Designing a minibinder against a Chondrinema litorale response regulator

A phenylalanine near the end of the target's chain offers an aromatic landmark on a helical site otherwise rich in leucine and isoleucine. The target is a response regulator from Chondrinema litorale, possibly just one domain, and the binder is an 84-residue miniprotein that meets it with two helices. Every structure and binding effect here is inferred by computation, not observed.

Target sequence: MPYSGIKKIILLEDSLEDQIIIKGNLYSSGIFAGIACCDNKQDYIHCLKHTQPDIILLDYHVPSFDFDEALKMARNAHENVPVIYVTGIITKELASEVLVKGADALVTKDCLEELPTVVQSLWLNLLMKRAPQEASKKNLSKKLEYIKLELNSLIKNNQICIKAFDKSE

Starting binder: DDDDDDDDDDNDEDRFFRRRRRRKKMRKFLIRFIAYYDNLLRILYEFKRQSSDDGKREVDEVINSVSAAKSRFLEDMRELFRRN

A model of the two together, with the target as the first chain:
């Protein structure tokens, strides 16, 4: 039985249209995670408490939220989970500020095709953090187990995506 | 092809551009998953470098599995491009 790789994503985005676009981008690229969408501060707090995410996606501009605040909440709730900002128009100054403040990556909405690559790269880093760190035979076996599960998920997702390309005609 | 979305307008010129957009998406998919397989292999080679002789053999079995999956993916994509 295939096992999923990235299982859960929290998405903080107040635009329903952008939620749909981001979800579609990830799914068409083979990332079939469950995506918990939050469009305000209270829902985001709830998602952080009740979801164990593999990735957190934050829009920079959500009403009633400073971007620092959302990032701090993510770090306090899920210290090692990657946080990616997915945002519209951005200055070079703001992009630098986001990364200096501790975001793991930033993807602009006009370059959204890059999001799956960024997500998968940071996911592999998270897998390494969850694996036992000490070198022993038992720890090696556990690390290899994580890789085998990810490989099975990858094979399944490849097949699903290839069939989807055939059907999109 | 500059369009981000598939457009369902059906004439001969539109079919050409839909095919071109689709093949562009297929190439992006191919490149991304090659990179993902190669990242798994990079991690496995690091595990191998840190491992005992018995551990190296265990890692090699998984390296072989990932490599075989990558090869199968490349073959499936080659066929997908051929028929599209």
């Amino acid at each position: 039985m295939p096992y999923s790789g990235i299982k859960k994503i929290i998405l903080l985005e107040d635009s329903l249209e952008d939620q749909i676009i981001i979800k579609g981008n990830l799914y068409s690229s083979g990332i079939f995670a469950g995506i918990a969408c939050c469009d305000n501060k209270q829902d985001y707090i709830h998602c952080l408490k009740h979801t164990q995410p593999d990735i957190i996606l934050l829009d920079y501009h959500v009403p009633s939220f400073d971007f620092d605040e959302a990032l701090k909440m993510a770090r306090n709730a899920h210290e090692n989970v990657p946080v990616i900002y997915v945002t519209g128009i951005i200055t070079k100054e703001l992009a630098s500020e986001v990364l200096v403040k501790g975001a793991d990556a930033l993807v602009t909405k006009d370059c959204l095709e890059e999001l799956p690559t960024v997500v998968q790269s940071l996911w592999l880093n998270l897998l390494m953090k969850r694996a036992p760190q000490e070198a022993s035979k038992k720890n090696l076996s556990k690390k290899l187990e994580y890789i085998k599960l990810e490989l099975n998920s990858l094979i399944k997702n490849n097949q699903i995506c290839i069939k989807a390309f055939d059907k999109s005609e | 092809d500059d369009d981000d979305d598939d457009d369902d307008d059906d004439n001969d010129e539109d079919r050409f551009f839909r095919r071109r957009r689709r093949r562009k998406k297929m190439r992006k998919f191919l490149i991304r998953f090659i990179a993902y397989y190669d990242n798994l292999l990079r991690i496995l080679y690091e595990f191998k470098r840190q491992s005992s002789d018995d551990g190296k053999r265990e890692v090699d079995e998984v390296i072989n599995s990932v490599s075989a999956a990558k090869s199968r993916f490349l073959e499936d994509m080659r066929e997908l491009f051929r028929r599209n």

Each mutant is made from, and compared with, the incumbent, the best design so far. Changes are always in the binder.

1. R22->K and Y36->F alter the first helix. R22 hydrogen-bonds to the target's F165 backbone and pairs with its E169; Y36 packs on target Q120, L124, E150 and L154 and hydrogen-bonds to E150. The mutant is level by the score, so the incumbent stays. K22 keeps the backbone bond but loses the salt bridge, while F36 settles toward target S29, P116 and T117. Both the salt bridge and the hydroxyl seem dispensable here.

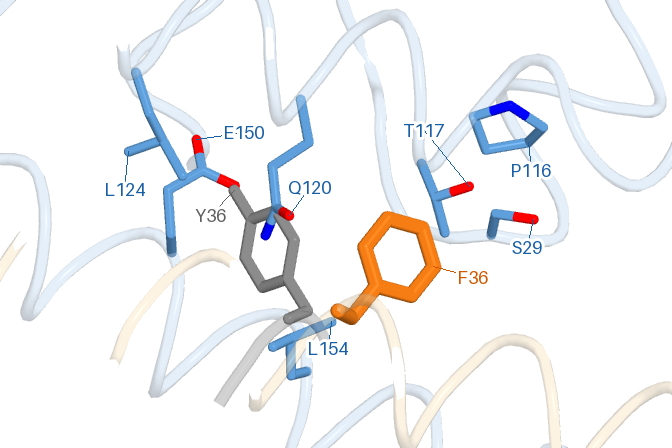
Y36->F near target Q120, E150 and L154, with the old side chain gray, the new one orange and target residues blue. The close-ups each come from a single predicted structure, whose polar contacts are dashed; the text follows the consensus of the predictions, so the two can differ.

2. R22->M again replaces the partner of target F165 and E169, while M77->Q replaces a second-helix contact with target I162. By the score, this mutant is inferior. M22 packs on F165 without either polar bond, and Q77 finds no steady partner. Losing a hydrogen-bond donor or a hydrophobic contact could each be responsible.

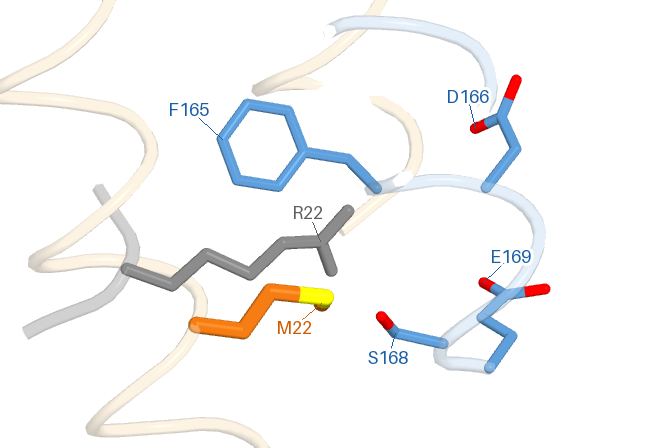
R22->M beside target F165, S168 and E169.

3. Y36->R and Y37->A remove neighboring rings that both pack on target L154; Y37 also hydrogen-bonds to target N158. The score shows little difference, and the incumbent stands. R36 forms a salt bridge with target E150 and bonds to its S29 backbone, perhaps compensating for A37, which only grazes L154.

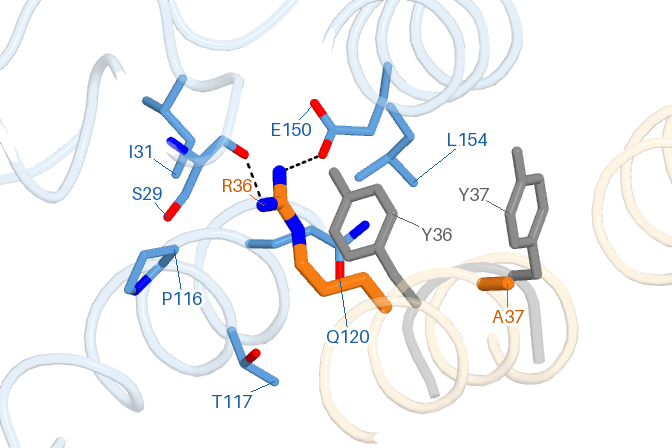
Y36->R and Y37->A with target S29, Q120, E150 and L154.

4. R32->I replaces an arginine lying on target P116 and T117, and Y36->R again replaces the ring between target Q120 and L154. The result is a tie. I32 packs on target S29 and P116, and R36 again pairs with E150. Position 32 apparently needs no positive charge, at least with arginine nearby.

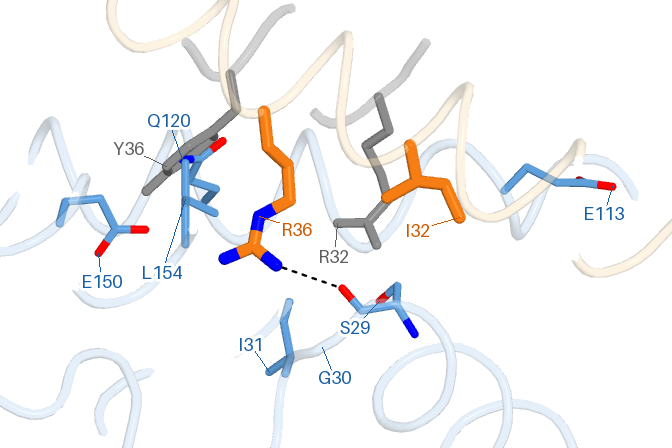
R32->I and Y36->R with target S29, E113, Q120 and E150.

5. R32->K revisits the contact with target P116 and T117, and N39->L replaces a residue that skims target L124. Neither design is superior by the score. L39 packs on L124, while K32 only brushes target S29 and E113. The gain and loss may cancel, or both may be minor.

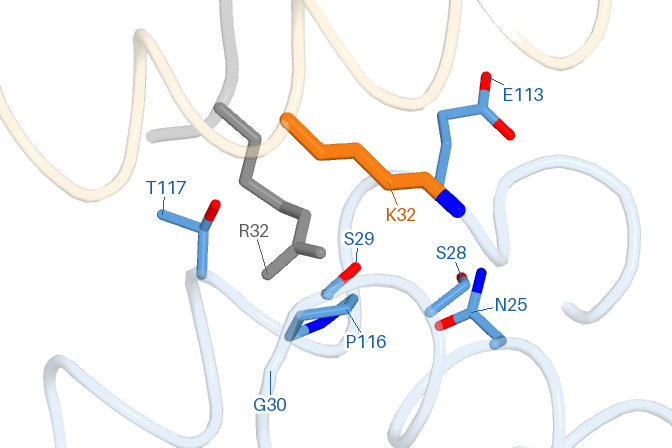
R32->K near target S29, E113, P116 and T117.

6. K28->T shortens a lysine just reaching target E113, and F73->S removes a second-helix ring packed on target N158. The mutant draws even, leaving the incumbent in place. T28 has no lasting contact, but S73 hydrogen-bonds to N158, a polar partner that plausibly suits a hydroxyl as well as a ring.

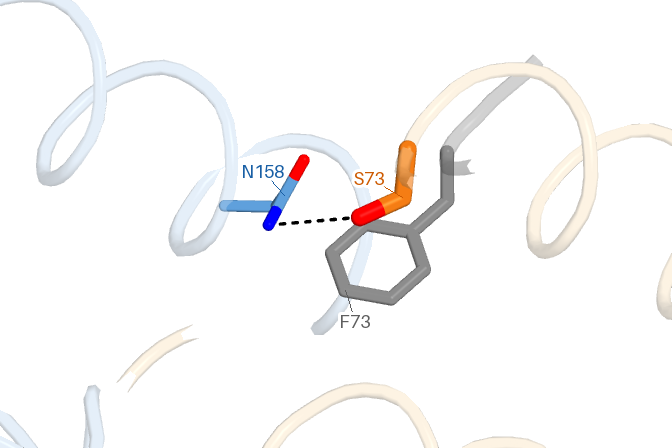
F73->S beside target N158.

7. R22->H replaces the arginine bonded to target F165 and E169, and N84->S alters the last residue, which grazes target D166 and E169. The score is essentially unmoved. H22 keeps the F165 backbone bond and adds one to target S168; S84 has no steady contact. Arginine, lysine and histidine all make the backbone bond that methionine lacks, suggesting it matters more than the salt bridge.

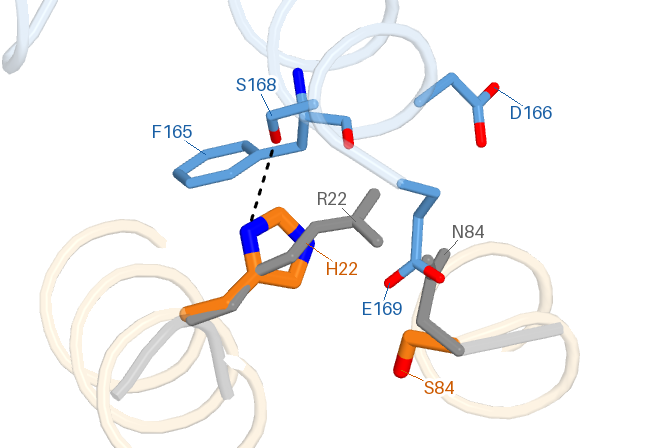
R22->H and N84->S with target F165, D166, S168 and E169.

8. M26->F replaces a methionine on target F165, and F47->L shrinks a ring touching target M128, L140, K143 and I147. This mutant is superior by the score and becomes the incumbent. F26 packs on F165, L47 retains only K143, and the binder's F29 and F33 gain contacts with target I162 and C161, respectively. Aromatic pairing or an easier fit at position 47 may help, but the changes cannot be separated.

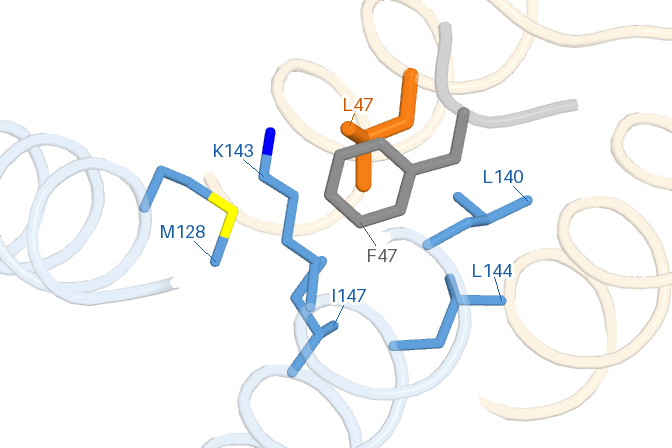
F47->L among target M128, L140, K143 and I147.

9. N39->E replaces an amide that now hydrogen-bonds to target Q120, and L47->W enlarges the residue on target K143. The pair proves inferior by the score. E39 loses the bond and rests on target L124, while W47 spreads over target M128, K143, L144 and I147. Its wider reach brings no net benefit, perhaps because the ring is too bulky or the lost bond outweighs it.

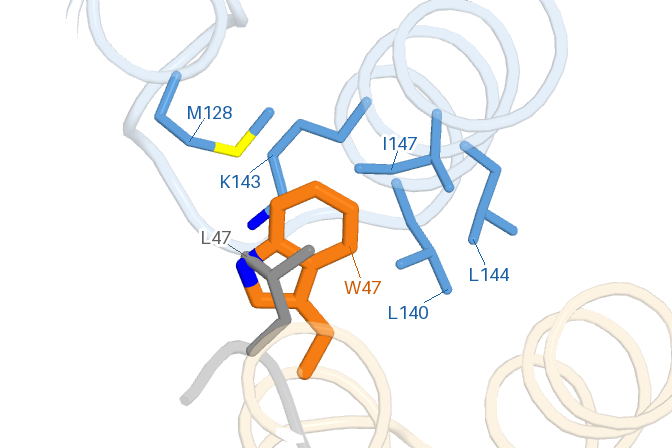
L47->W among target M128, K143, L144 and I147.

10. On the second helix, E58->R reverses a charge loosely touching target K137, L140, S141 and L144, and R83->F replaces the salt-bridge partner of target D166. The score rates the mutant inferior. R58 hydrogen-bonds to S141, but F83 has no steady contact. The missing bridge is a plausible cause, as is positive charge near K137.

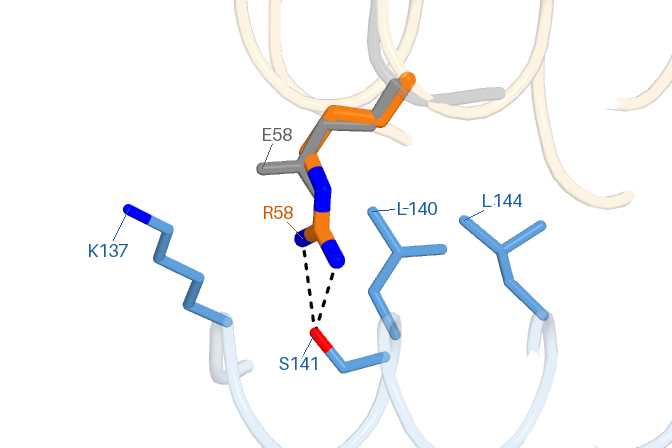
E58->R near target K137, L140, S141 and L144.

11. R32->V replaces an arginine now bonded to target S29 and packed on its P116, and S51->N alters a loop residue grazing target L140. Superior by the score, the mutant takes over as incumbent, retaining F26 and L47. N51 packs on L140, while V32 touches its surroundings only lightly. Better loop packing or shedding a long, flexible side chain might explain the gain; neither is tested alone.

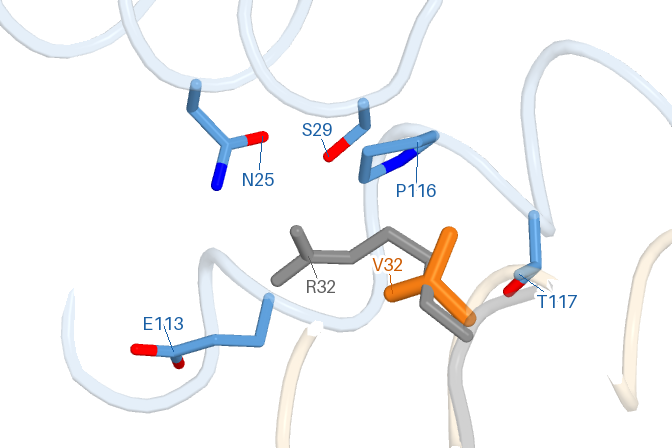
R32->V near target S29, E113, P116 and T117.

12. I43->V trims a residue on target L124 and M128, and A69->V enlarges one on target I155. The score finds them comparable to the incumbent, which stays. V43 keeps both partners, and V69 adds target L151. These hydrophobic patches seem to tolerate modest differences in size.

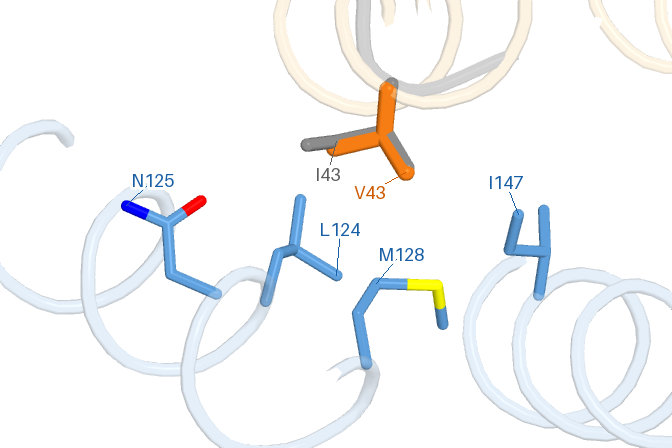
I43->V beside target L124 and M128.

13. L44->A cuts back a contact with target I147, and E58->D shortens the acid near target K137 and L144. Nothing much changes by the score, so neither is kept. A44 and D58 make only faint contact, but the binder's I43 and V62 now pack on I147, possibly covering for the leucine.

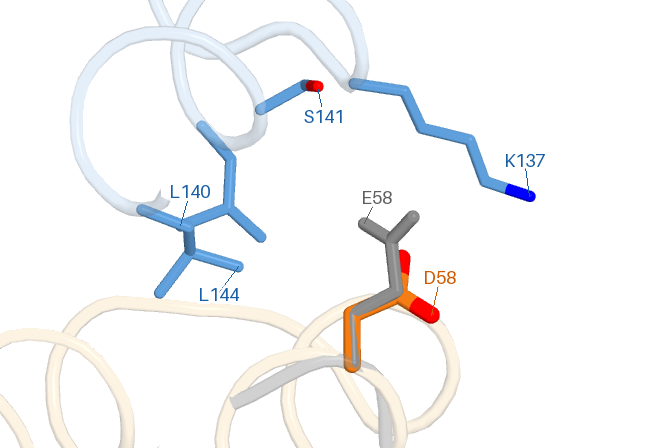
E58->D near target K137, L140 and L144.

14. N51->S restores the original loop residue beside target L140, and L80->A shortens a leucine on target F165 and D166. The mutant comes out inferior by the score. Both new residues scarcely reach the target, and the binder's R22 loses its bond to the F165 backbone. Thinner packing at either site could account for this.

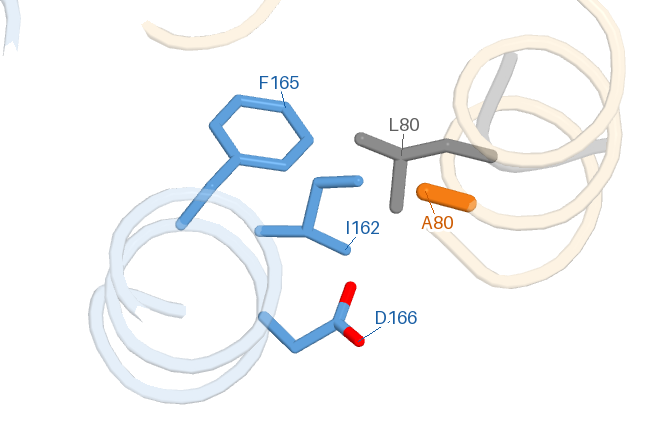
L80->A near target I162, F165 and D166.

15. Y36->F removes a hydroxyl from a residue now bonded to the target's S29 backbone and packed on its P116, T117, Q120 and L154. L44->F enlarges the contact with target I147. By the score the mutant is far inferior, and no reliable binding arrangement emerges, so there are no contacts to interpret. F36 is tolerated in mutant 1, which casts suspicion on bulk at position 44, although the hydroxyl may matter more in this background.

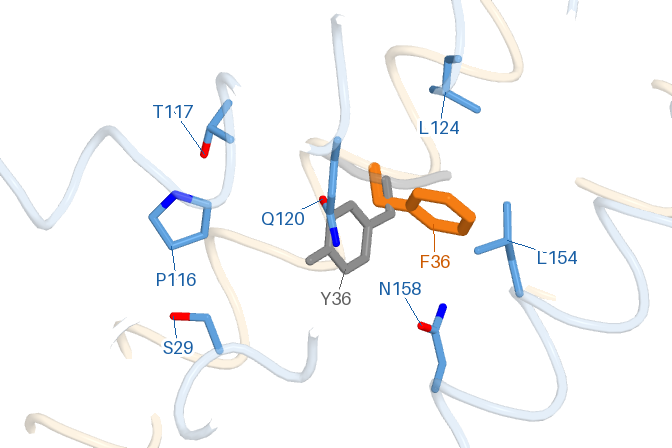
Y36->F with target S29, P116, Q120 and L154.

16. V32->D puts an acid in light contact range of target S29, E113, P116 and T117, and I43->W puts a large ring on target L124 and M128. The outcome is inferior by the score. D32 hydrogen-bonds to S29 and W43 to target N125, but the binder's R42 loses its bond to target S121 and its F33 leaves target L154. Repulsion from E113 or crowding by tryptophan may outweigh the new bonds.

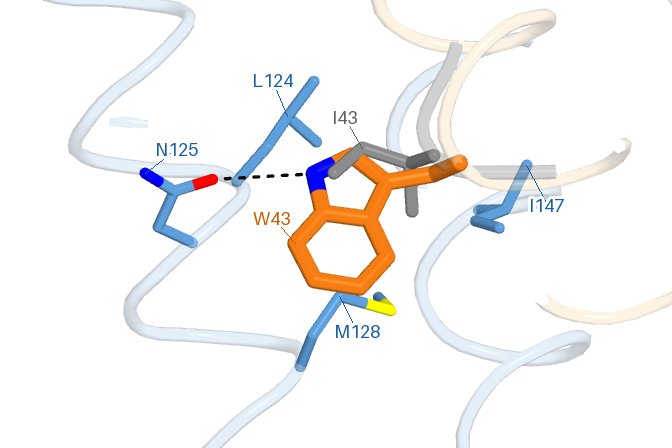
I43->W among target L124, N125 and M128.

17. Y36->H replaces the ring spanning target S29, Q120 and L154, and Y37->L replaces one that packs on target L151 and L154 and bonds to N158. This mutant is far inferior by the score. The binder shifts: H36 reaches target L99, A105 and L106, and L37 hardly meets its former partners. The tyrosines may help fix the binder's position, yet mutant 3 loses both without penalty, perhaps because arginine preserves the S29 and Q120 bonds.

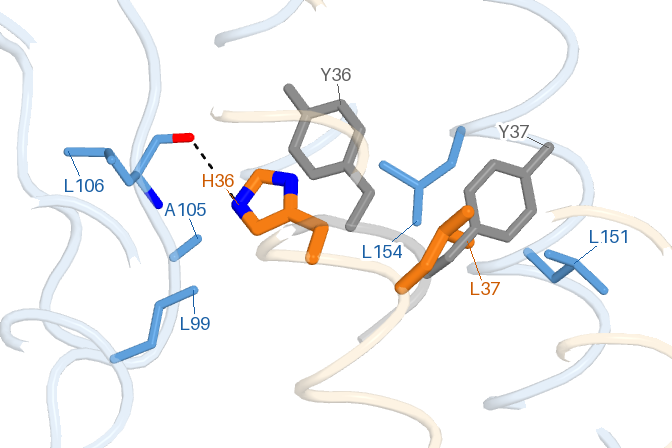
Y36->H and Y37->L, with the incumbent superimposed on the mutant, near target L99, L106, L151 and L154.

The best design overall is mutant 11, carrying M26->F, R32->V, F47->L and S51->N. It is far superior to the start by the score, and its interface is predicted with confidence.

Final binder: DDDDDDDDDDNDEDRFFRRRRRRKKFRKFLIVFIAYYDNLLRILYELKRQNSDDGKREVDEVINSVSAAKSRFLEDMRELFRRN

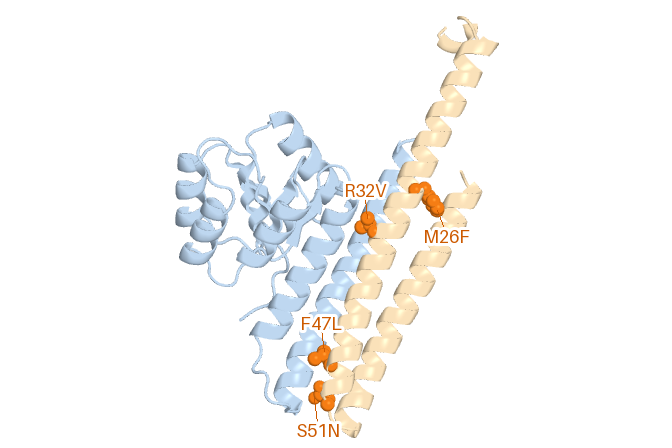
The final complex, with the target pale blue, the binder pale orange and side chains that differ from the start as orange spheres.

The predictions favor a hydrophobic face with polar anchors. Around target C161, I162 and F165, they favor aromatic binder residues at 26, 29 and 33, methionine at 77 and leucine at 80, with a donor at 22 for the F165 backbone and arginine at 83 for target D166. In the middle, binder Y36 and Y37 cover target L154 and bond to its S29 backbone and N158, while binder N39 and R42 bond to target Q120 and S121. Small or medium aliphatic residues at binder positions 40, 43, 44, 47, 59, 62, 66 and 69 suit the stretch from target L124 and M128 to L144, I147, L151 and I155. Valine at 32 and asparagine at 51 complete the preferred set.

Because every mutant pairs two changes, the warnings are tentative. The predictions favor avoiding large rings at binder positions 43, 44 and 47, acids at 32 and 39, arginine at 58, histidine at 36 combined with leucine at 37, and any thinning of the contacts around target I162, F165 and D166.